# Mutations in an antibody Fv against an SCP-2 family protein

The target was an SCP-2 sterol transfer family protein from Candidatus Hydrogenedentes.

Target sequence: MSEVKAFFDGLAGRVNADKIAGMNAVFQFNLDDEVFVVAIADNAVQVSEGAVEKPSIQLTMTSADFLDLVSGKLNGQTAFLTGKLKVKGDMTLALKLQSVFNIGG

Starting Fv, numbered sequentially along each chain: VH: QVQLVQSGAEVKKPGASVKVSCKASGYTFTDYLMHWVRQAPGQGLEWVGWINAKSGETFYAQKFRGRVTMTRDTSISTAYMELSRLRSDDTAVYYCARPLHPYLPLLLAYWGRGTLVTVSS VL: QAVLTQPPSVSGAPGQRVTISCTGSSSNLGANGLVHWYQQLPGTAPKLLIYGNNIRPSGVPDRFSGSKSGTSASLAITGLQAEDEADYYCQSGGNDNGAVVFGGGTQLTVL

This is the structural model for those sequences.
Amino acid sequence: MSEVKAFFDGLAGRVNADKIAGMNAVFQFNLDDEVFVVAIADNAVQVSEGAVEKPSIQLTMTSADFLDLVSGKLNGQTAFLTGKLKVKGDMTLALKLQSVFNIGG
Amino acid sequence: QVQLVQSGAEVKKPGASVKVSCKASGYTFTDYLMHWVRQAPGQGLEWVGWINAKSGETFYAQKFRGRVTMTRDTSISTAYMELSRLRSDDTAVYYCARPLHPYLPLLLAYWGRGTLVTVSS
Amino acid sequence: QAVLTQPPSVSGAPGQRVTISCTGSSSNLGANGLVHWYQQLPGTAPKLLIYGNNIRPSGVPDRFSGSKSGTSASLAITGLQAEDEADYYCQSGGNDNGAVVFGGGTQLTVL
Repeated sequence: MSEVKAFFDGLAGRVNADKIAGMNAVFQFNLDDEVFVVAIADNAVQVSEGAVEKPSIQLTMTSADFLDLVSGKLNGQTAFLTGKLKVKGDMTLALKLQSVFNIGG
Repeated sequence: QVQLVQSGAEVKKPGASVKVSCKASGYTFTDYLMHWVRQAPGQGLEWVGWINAKSGETFYAQKFRGRVTMTRDTSISTAYMELSRLRSDDTAVYYCARPLHPYLPLLLAYWGRGTLVTVSS
Repeated sequence: QAVLTQPPSVSGAPGQRVTISCTGSSSNLGANGLVHWYQQLPGTAPKLLIYGNNIRPSGVPDRFSGSKSGTSASLAITGLQAEDEADYYCQSGGNDNGAVVFGGGTQLTVL
């Protein structure tokens, strides 16, 4: 099991329920050769592997940079400014990554 | 050229409402948040909130929740901020501001010239 | 709640170096926090001066620079000029990822 897969396998238990109230969104993480999808609906989080047709937002980065991001070694806005993180989709969902997923904690 | 053209100065009595407009040009209006920031005479900048021009989703500073409503009309690329139950300490210049980039949504690069709202009895 | 503290005023003579501090907390200027700086000339809207702690937008002279260490950030102006007389604001995100927090502002006087 990759470190990236281990992060996503534990994600549902780490999500702050107050921060997903009323949210209906699909986050796709393209991390080298691995693709993870986090679907948030009905106050619940579902994680799956493999791309979906119409995610609400896609984030693309290397697995190594993603692990730096989630450990707090890499700032998300800095990653975007330096080209380590590519983003496509709903711009307000990019703001939710830290508050919803506890990324960087 | 990115331009944000705001509506003219307003004079209101306590208890009234005001609606300030911000017409955007020079870019794809629906690709960006629009922020509102106010500044009372001789005072600092105070963030009011933002609206997602595409979806209409809003996020307000806690101080203004319940009194502020932000809307937009995508057909004329215009954002609006309405503040109700005005009081004298709402006297300020109200700015609209657009982020530098869609995915740097809190980095306010382009500003309107401001709309003075005066609340007096 | 989230607060960014700036000195109310600083002053310097032409040609000198001045610094303006911006002090926050772990919740806004911690290890991963970013600070932005705005210049507001009298009677005008704020203008983005520095972003991402230390990046100058096109058109901003290199005598303006920014830095951040821990929960403190600093704007430095070298070769101070009369036209630098303005108010300066730092900005970061607040407790919520969607919020904006401004410092109280610093009035720079050029003597």

Every structure and outcome here was a computed prediction of the interface, and none was measured in the lab.

## Trial 1: VH Y103->F

VH Y103, in CDR-H3, lay against target F80, V87, K88, G89 and M91 and hydrogen-bonded to the G89 backbone. The model indicated that phenylalanine left the interface about as strong, and the starting design remained the running best.

The new ring lost the hydrogen bond but contacted target F80, V87, M91 and A94. Hydrophobic packing probably mattered more here than the hydroxyl.

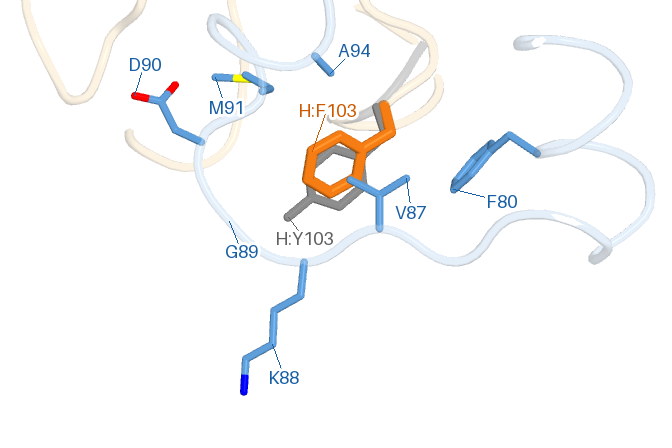
VH Y103->F, with the old side chain gray, the new one orange and target residues, including F80, V87, G89 and M91, blue. In every panel, a dashed line is a polar contact in that particular model; the discussion ignores those that don't recur across predictions.

## Trial 2: VH A53->P

VH A53, in CDR-H2, had no consistent contact with the target. The proline variant was predicted to engage the target more strongly and became the running best.

Proline only grazed target M91, which hardly explained the gain. Its restricted backbone may have steadied the loop in a useful shape.

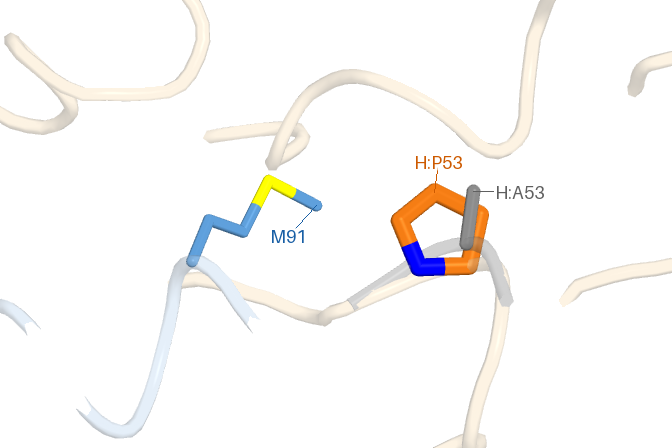
VH A53->P with target M91.

## Trial 3: VH Y103->V

Valine replaced VH Y103, which rested on target F80, V87, K88 and M91 and bonded to the G89 backbone. Predicted binding fell sharply, and tyrosine stayed.

The complex could not be modelled reliably, so there were no new contacts to interpret. A short, beta-branched side chain probably could not span the surface that a ring covered.

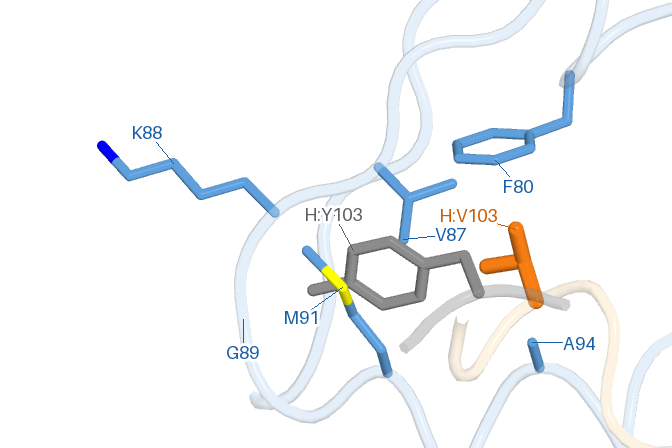
VH Y103->V with target F80, V87, K88, G89, M91 and A94.

## Trial 4: VH Y32->F

VH Y32, in CDR-H1, just brushed target M91. In the model, phenylalanine neither strengthened nor weakened the interface appreciably, and it was not carried forward.

The light touch on target M91 persisted, suggesting that the hydroxyl was dispensable. Elsewhere, VH E57 took over a hydrogen bond to target T92 from VH N52, which now simply lay against that residue.

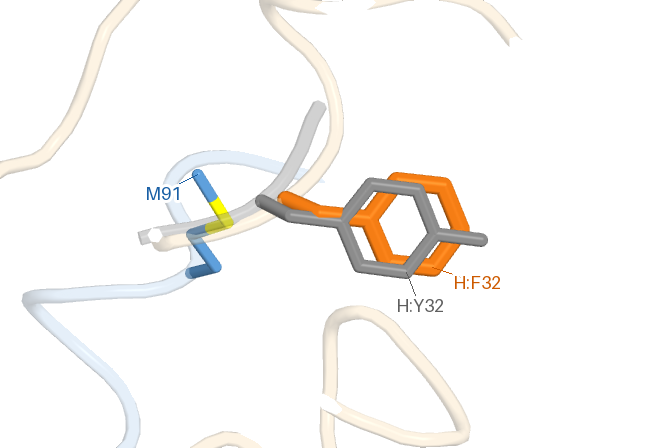
VH Y32->F with target M91.

## Trial 5: VL I55->K

VL I55, in CDR-L2, made marginal contact with target L81. The lysine variant was predicted to bind less strongly than the running best and was set aside.

Lysine found no lasting partner. Even at the rim of the interface, a nonpolar side chain may have suited the target leucine better than a flexible, charged one.

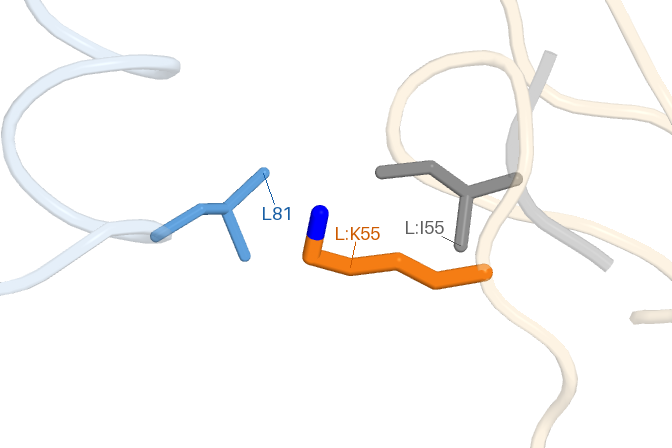
VL I55->K with target L81.

## Trial 6: VH N52->G

VH N52, in CDR-H2, hydrogen-bonded to target T92. With glycine there, computed binding decreased, so asparagine was retained.

Glycine scarcely reached target T92. Losing the hydrogen bond was a plausible cause, although a looser loop backbone could also have contributed.

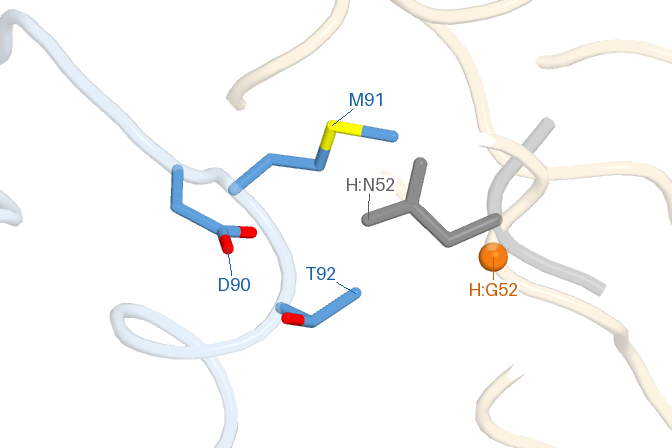
VH N52->G with target D90, M91 and T92.

## Trial 7: VH Y32->L

Leucine replaced VH Y32, the CDR-H1 ring at the edge of target M91. The model pointed to a weaker interface, and the running best stood.

No dependable binding arrangement emerged. Since phenylalanine had been tolerated and direct contact was slight, an aromatic ring here may have served mainly to support the antibody's own loops.

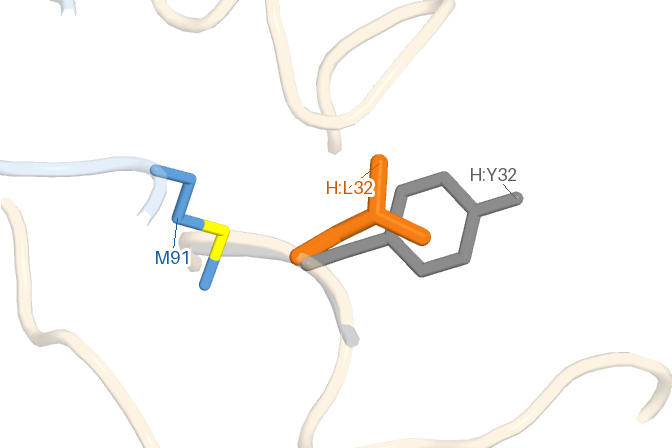
VH Y32->L with target M91.

## Trial 8: VL G93->E

VL G93, in CDR-L3, made no persistent contact with the target. The glutamate variant was predicted to engage more strongly than the running best and replaced it, adding to VH P53.

Glutamate formed a hydrogen bond to target Q77. The gain probably came from reaching a polar group that glycine could not, as a carboxylate is a good acceptor for a glutamine amide.

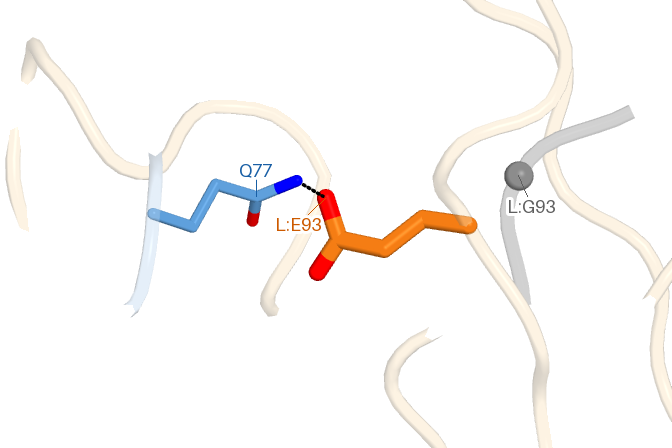
VL G93->E with target Q77.

## Trial 9: VL G98->S

VL G98, also in CDR-L3, lightly touched target L95. The predicted change with serine was a large loss of binding, and the mutation was dropped.

Serine held no stable target contact. A hydroxyl may have been poorly placed beside the nonpolar leucine, but the contacts did not explain so large a penalty.

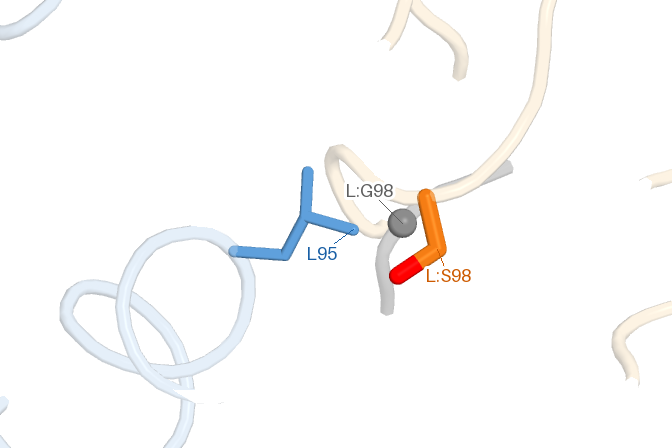
VL G98->S with target L95.

## Trial 10: VH Y103->M

Methionine replaced VH Y103, which covered target F80, V87, K88, G89 and M91 and bonded to the G89 backbone. The mutation weakened the modelled interface and was not kept.

Methionine touched target F80, V87, M91 and A94, just as phenylalanine had. VH K54 gained packing and a salt bridge with target D90, and VL I55 settled against target L81. However, VH L33 lost its contact with target M91, and VH W50 its contact with target T92. Taken together, the substitutions at VH 103 suggested that this patch preferred a broad, rigid aromatic ring to other hydrophobic shapes.

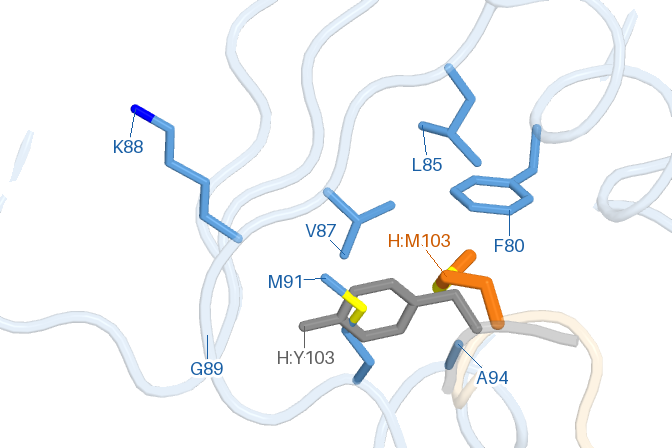
VH Y103->M with target residues including F80, V87, M91 and A94.

## Trial 11: VH P53->Y

VH P53, carried since trial 2, sat at the fringe of target M91. The tyrosine variant was predicted to bind far less strongly than the running best, so proline stayed.

Tyrosine made no consistent target contact. Together with the alanine comparison, this suggested a position that shaped CDR-H2, where a bulky ring may have been hard to fit and proline's constraint was missed.

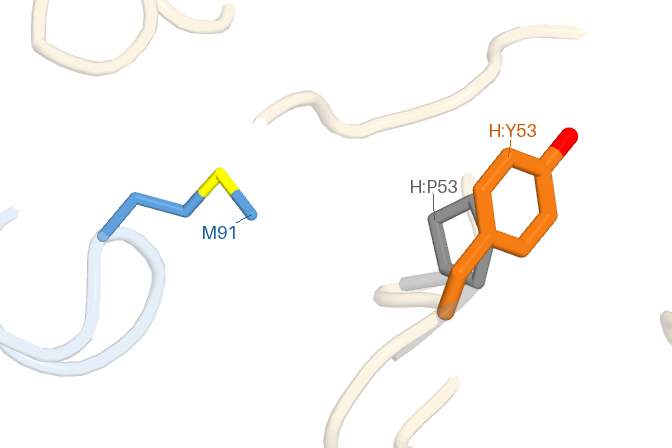
VH P53->Y with target M91.

## Trial 12: VH L104->F

VH L104, in CDR-H3, nestled against target F80 and L81. Computed binding dropped steeply with phenylalanine, and leucine was retained.

The model could not place this variant on the target with confidence. One possible reason was that a larger, flat ring did not fit a space suited to branched leucine, although both are hydrophobic.

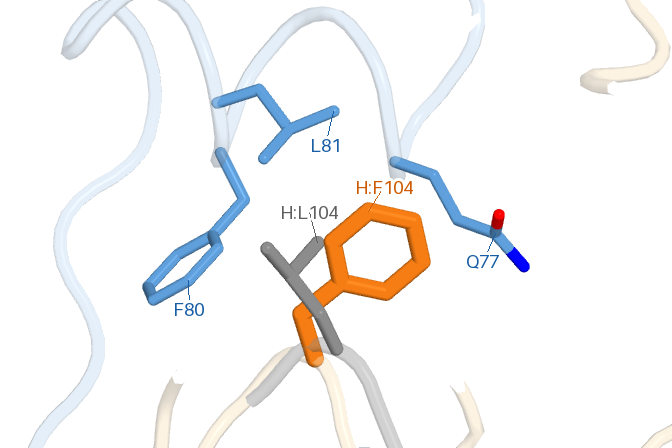
VH L104->F with target Q77, F80 and L81.

## Trial 13: VL N32->W

VL N32, in CDR-L1, lay against target N75 and hydrogen-bonded to it through its own backbone. According to the model, tryptophan greatly weakened the interface, and it was discarded.

The backbone bond survived, while tryptophan contacted target G72 and G104 and bonded to the G104 backbone. These added contacts did not account for the loss. The indole may have been too bulky for a polar target loop that accommodated a small amide.

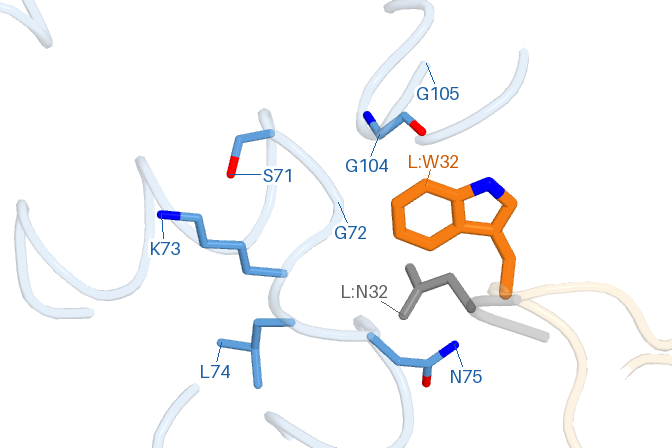
VL N32->W with target residues including G72, N75 and G104.

## Trial 14: VL N97->H

VL N97, in CDR-L3, only skimmed target S99. The histidine variant was predicted to engage about as strongly as the running best, which remained unchanged.

Histidine leaned on target Q98 and S99. Extra contact with these polar residues perhaps returned little more than it cost to displace their water.

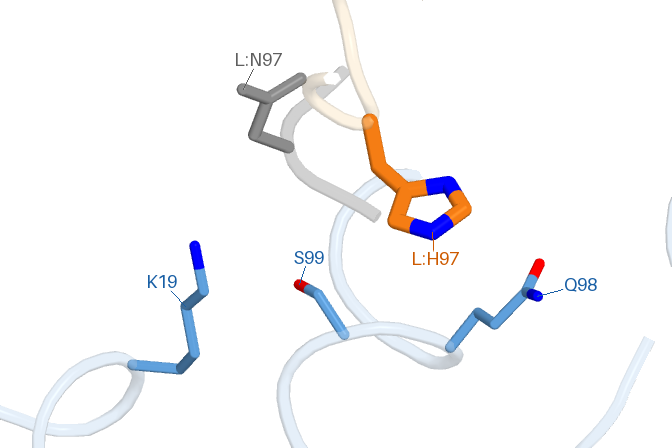
VL N97->H with target K19, Q98 and S99.

## Trial 15: VH L33->F

VH L33, in CDR-H1, rested against target M91. Phenylalanine brought essentially no change in predicted binding and was not adopted.

The ring reached target T92 and L95 as well as M91, and VL N97 gained contact with target S99. Meanwhile, VH W50 lost its packing against target T92, as did VH Y103 against target G89. The larger residue seemed to redistribute contacts without a net benefit.

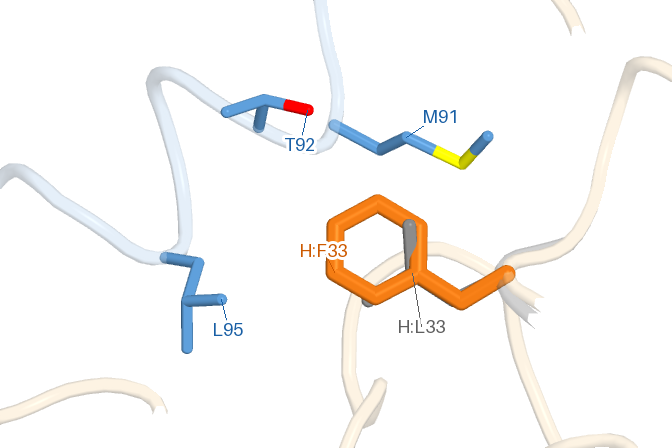
VH L33->F with target M91, T92 and L95.

## Trial 16: VL G98->L

Leucine replaced VL G98, which had only glancing contact with target L95. The model showed a stronger interface, and this variant became the running best.

Leucine packed against target L95 and K96, and neighbouring VL N97 gained a hydrogen bond to target Q98. Given serine's poor showing, the position apparently had room for a side chain but favored a nonpolar one, able to meet the target leucine and the aliphatic stem of the lysine.

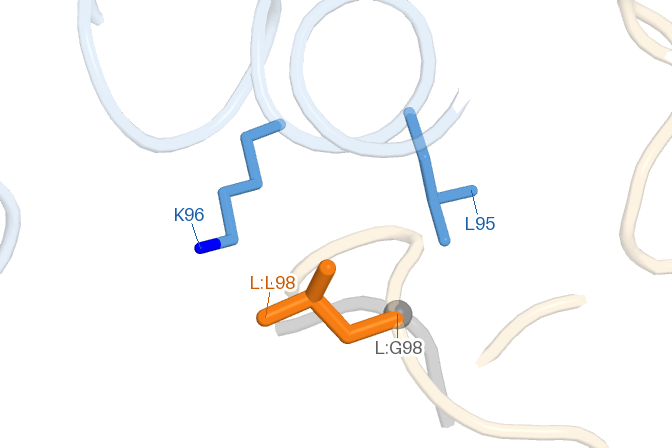
VL G98->L with target L95 and K96.

## Trial 17: VH P105->A

VH P105, in CDR-H3, sat against target L95. Predicted binding increased with alanine, and the mutation was kept.

Alanine preserved that contact. VL N32 gained packing against target K73 and a hydrogen bond to its backbone, while VH L104 lost contact with target Q77. Removing the proline ring may have let CDR-H3 relax and the Fv settle slightly differently.

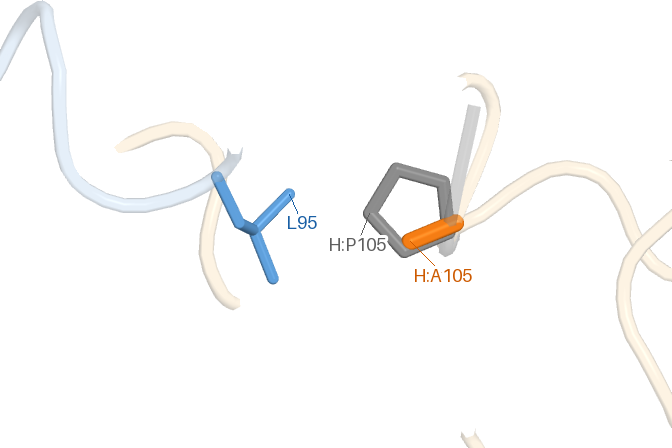
VH P105->A with target L95.

## The design with VH A53->P, VH P105->A, VL G93->E and VL G98->L

The best design overall: VH: QVQLVQSGAEVKKPGASVKVSCKASGYTFTDYLMHWVRQAPGQGLEWVGWINPKSGETFYAQKFRGRVTMTRDTSISTAYMELSRLRSDDTAVYYCARPLHPYLALLLAYWGRGTLVTVSS VL: QAVLTQPPSVSGAPGQRVTISCTGSSSNLGANGLVHWYQQLPGTAPKLLIYGNNIRPSGVPDRFSGSKSGTSASLAITGLQAEDEADYYCQSEGNDNLAVVFGGGTQLTVL

With these four mutations, it ranked far above the start in the predictions, and its interface was modelled with confidence.

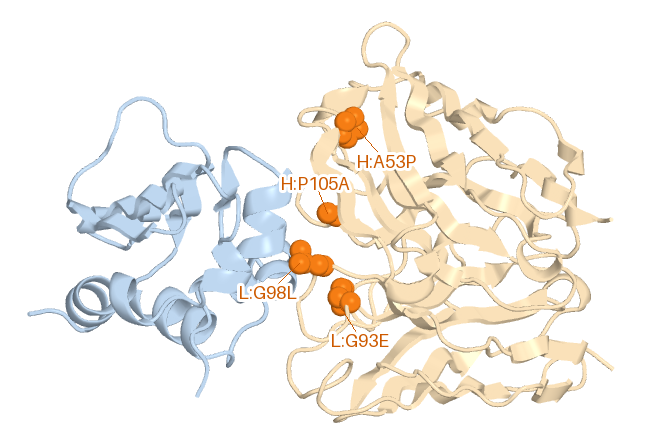
The whole final complex, with the target pale blue, the binder pale orange and the side chains that differ from the start as orange spheres.

## What this target wanted from a binder

The predictions favored hydrophobic cover over target F80, L81, M91 and L95. At its centre was an aromatic ring at VH 103, either tyrosine or phenylalanine, against target F80, V87, M91 and A94. VH H101 and L104 also met target F80, while VH L104, VL Y51 and VL I55 shared target L81. VH L33 and P102 covered target M91, and VH W50, A105 and L106 joined VL L98 around target L95.

Polar contacts bordered this core. VH N52 bonded to target T92, VL N32 to the backbone of target G72 and K73, and VL N97 to target Q98. Salt bridges linked VH E57 to target K96 and VL D96 to target K19, though neither was tested by mutation. Glutamate was favored at VL 93, but its bond to target Q77 was not among the final contacts. The predictions also preferred a ring at VH 32, proline at VH 53 and alanine at VH 105, probably for loop shape.

The choices to avoid, by the same predictions, were aliphatic replacements for the rings at VH 32 and 103, bulky aromatics at VH 53, VH 104 and VL 32, and glycine at VH 52. Lysine at VL 55 and serine at VL 98, each near a target leucine, also fared poorly. Added contacts did not in themselves improve predicted binding, which seemed to depend on matching each side chain's shape and polarity to its site.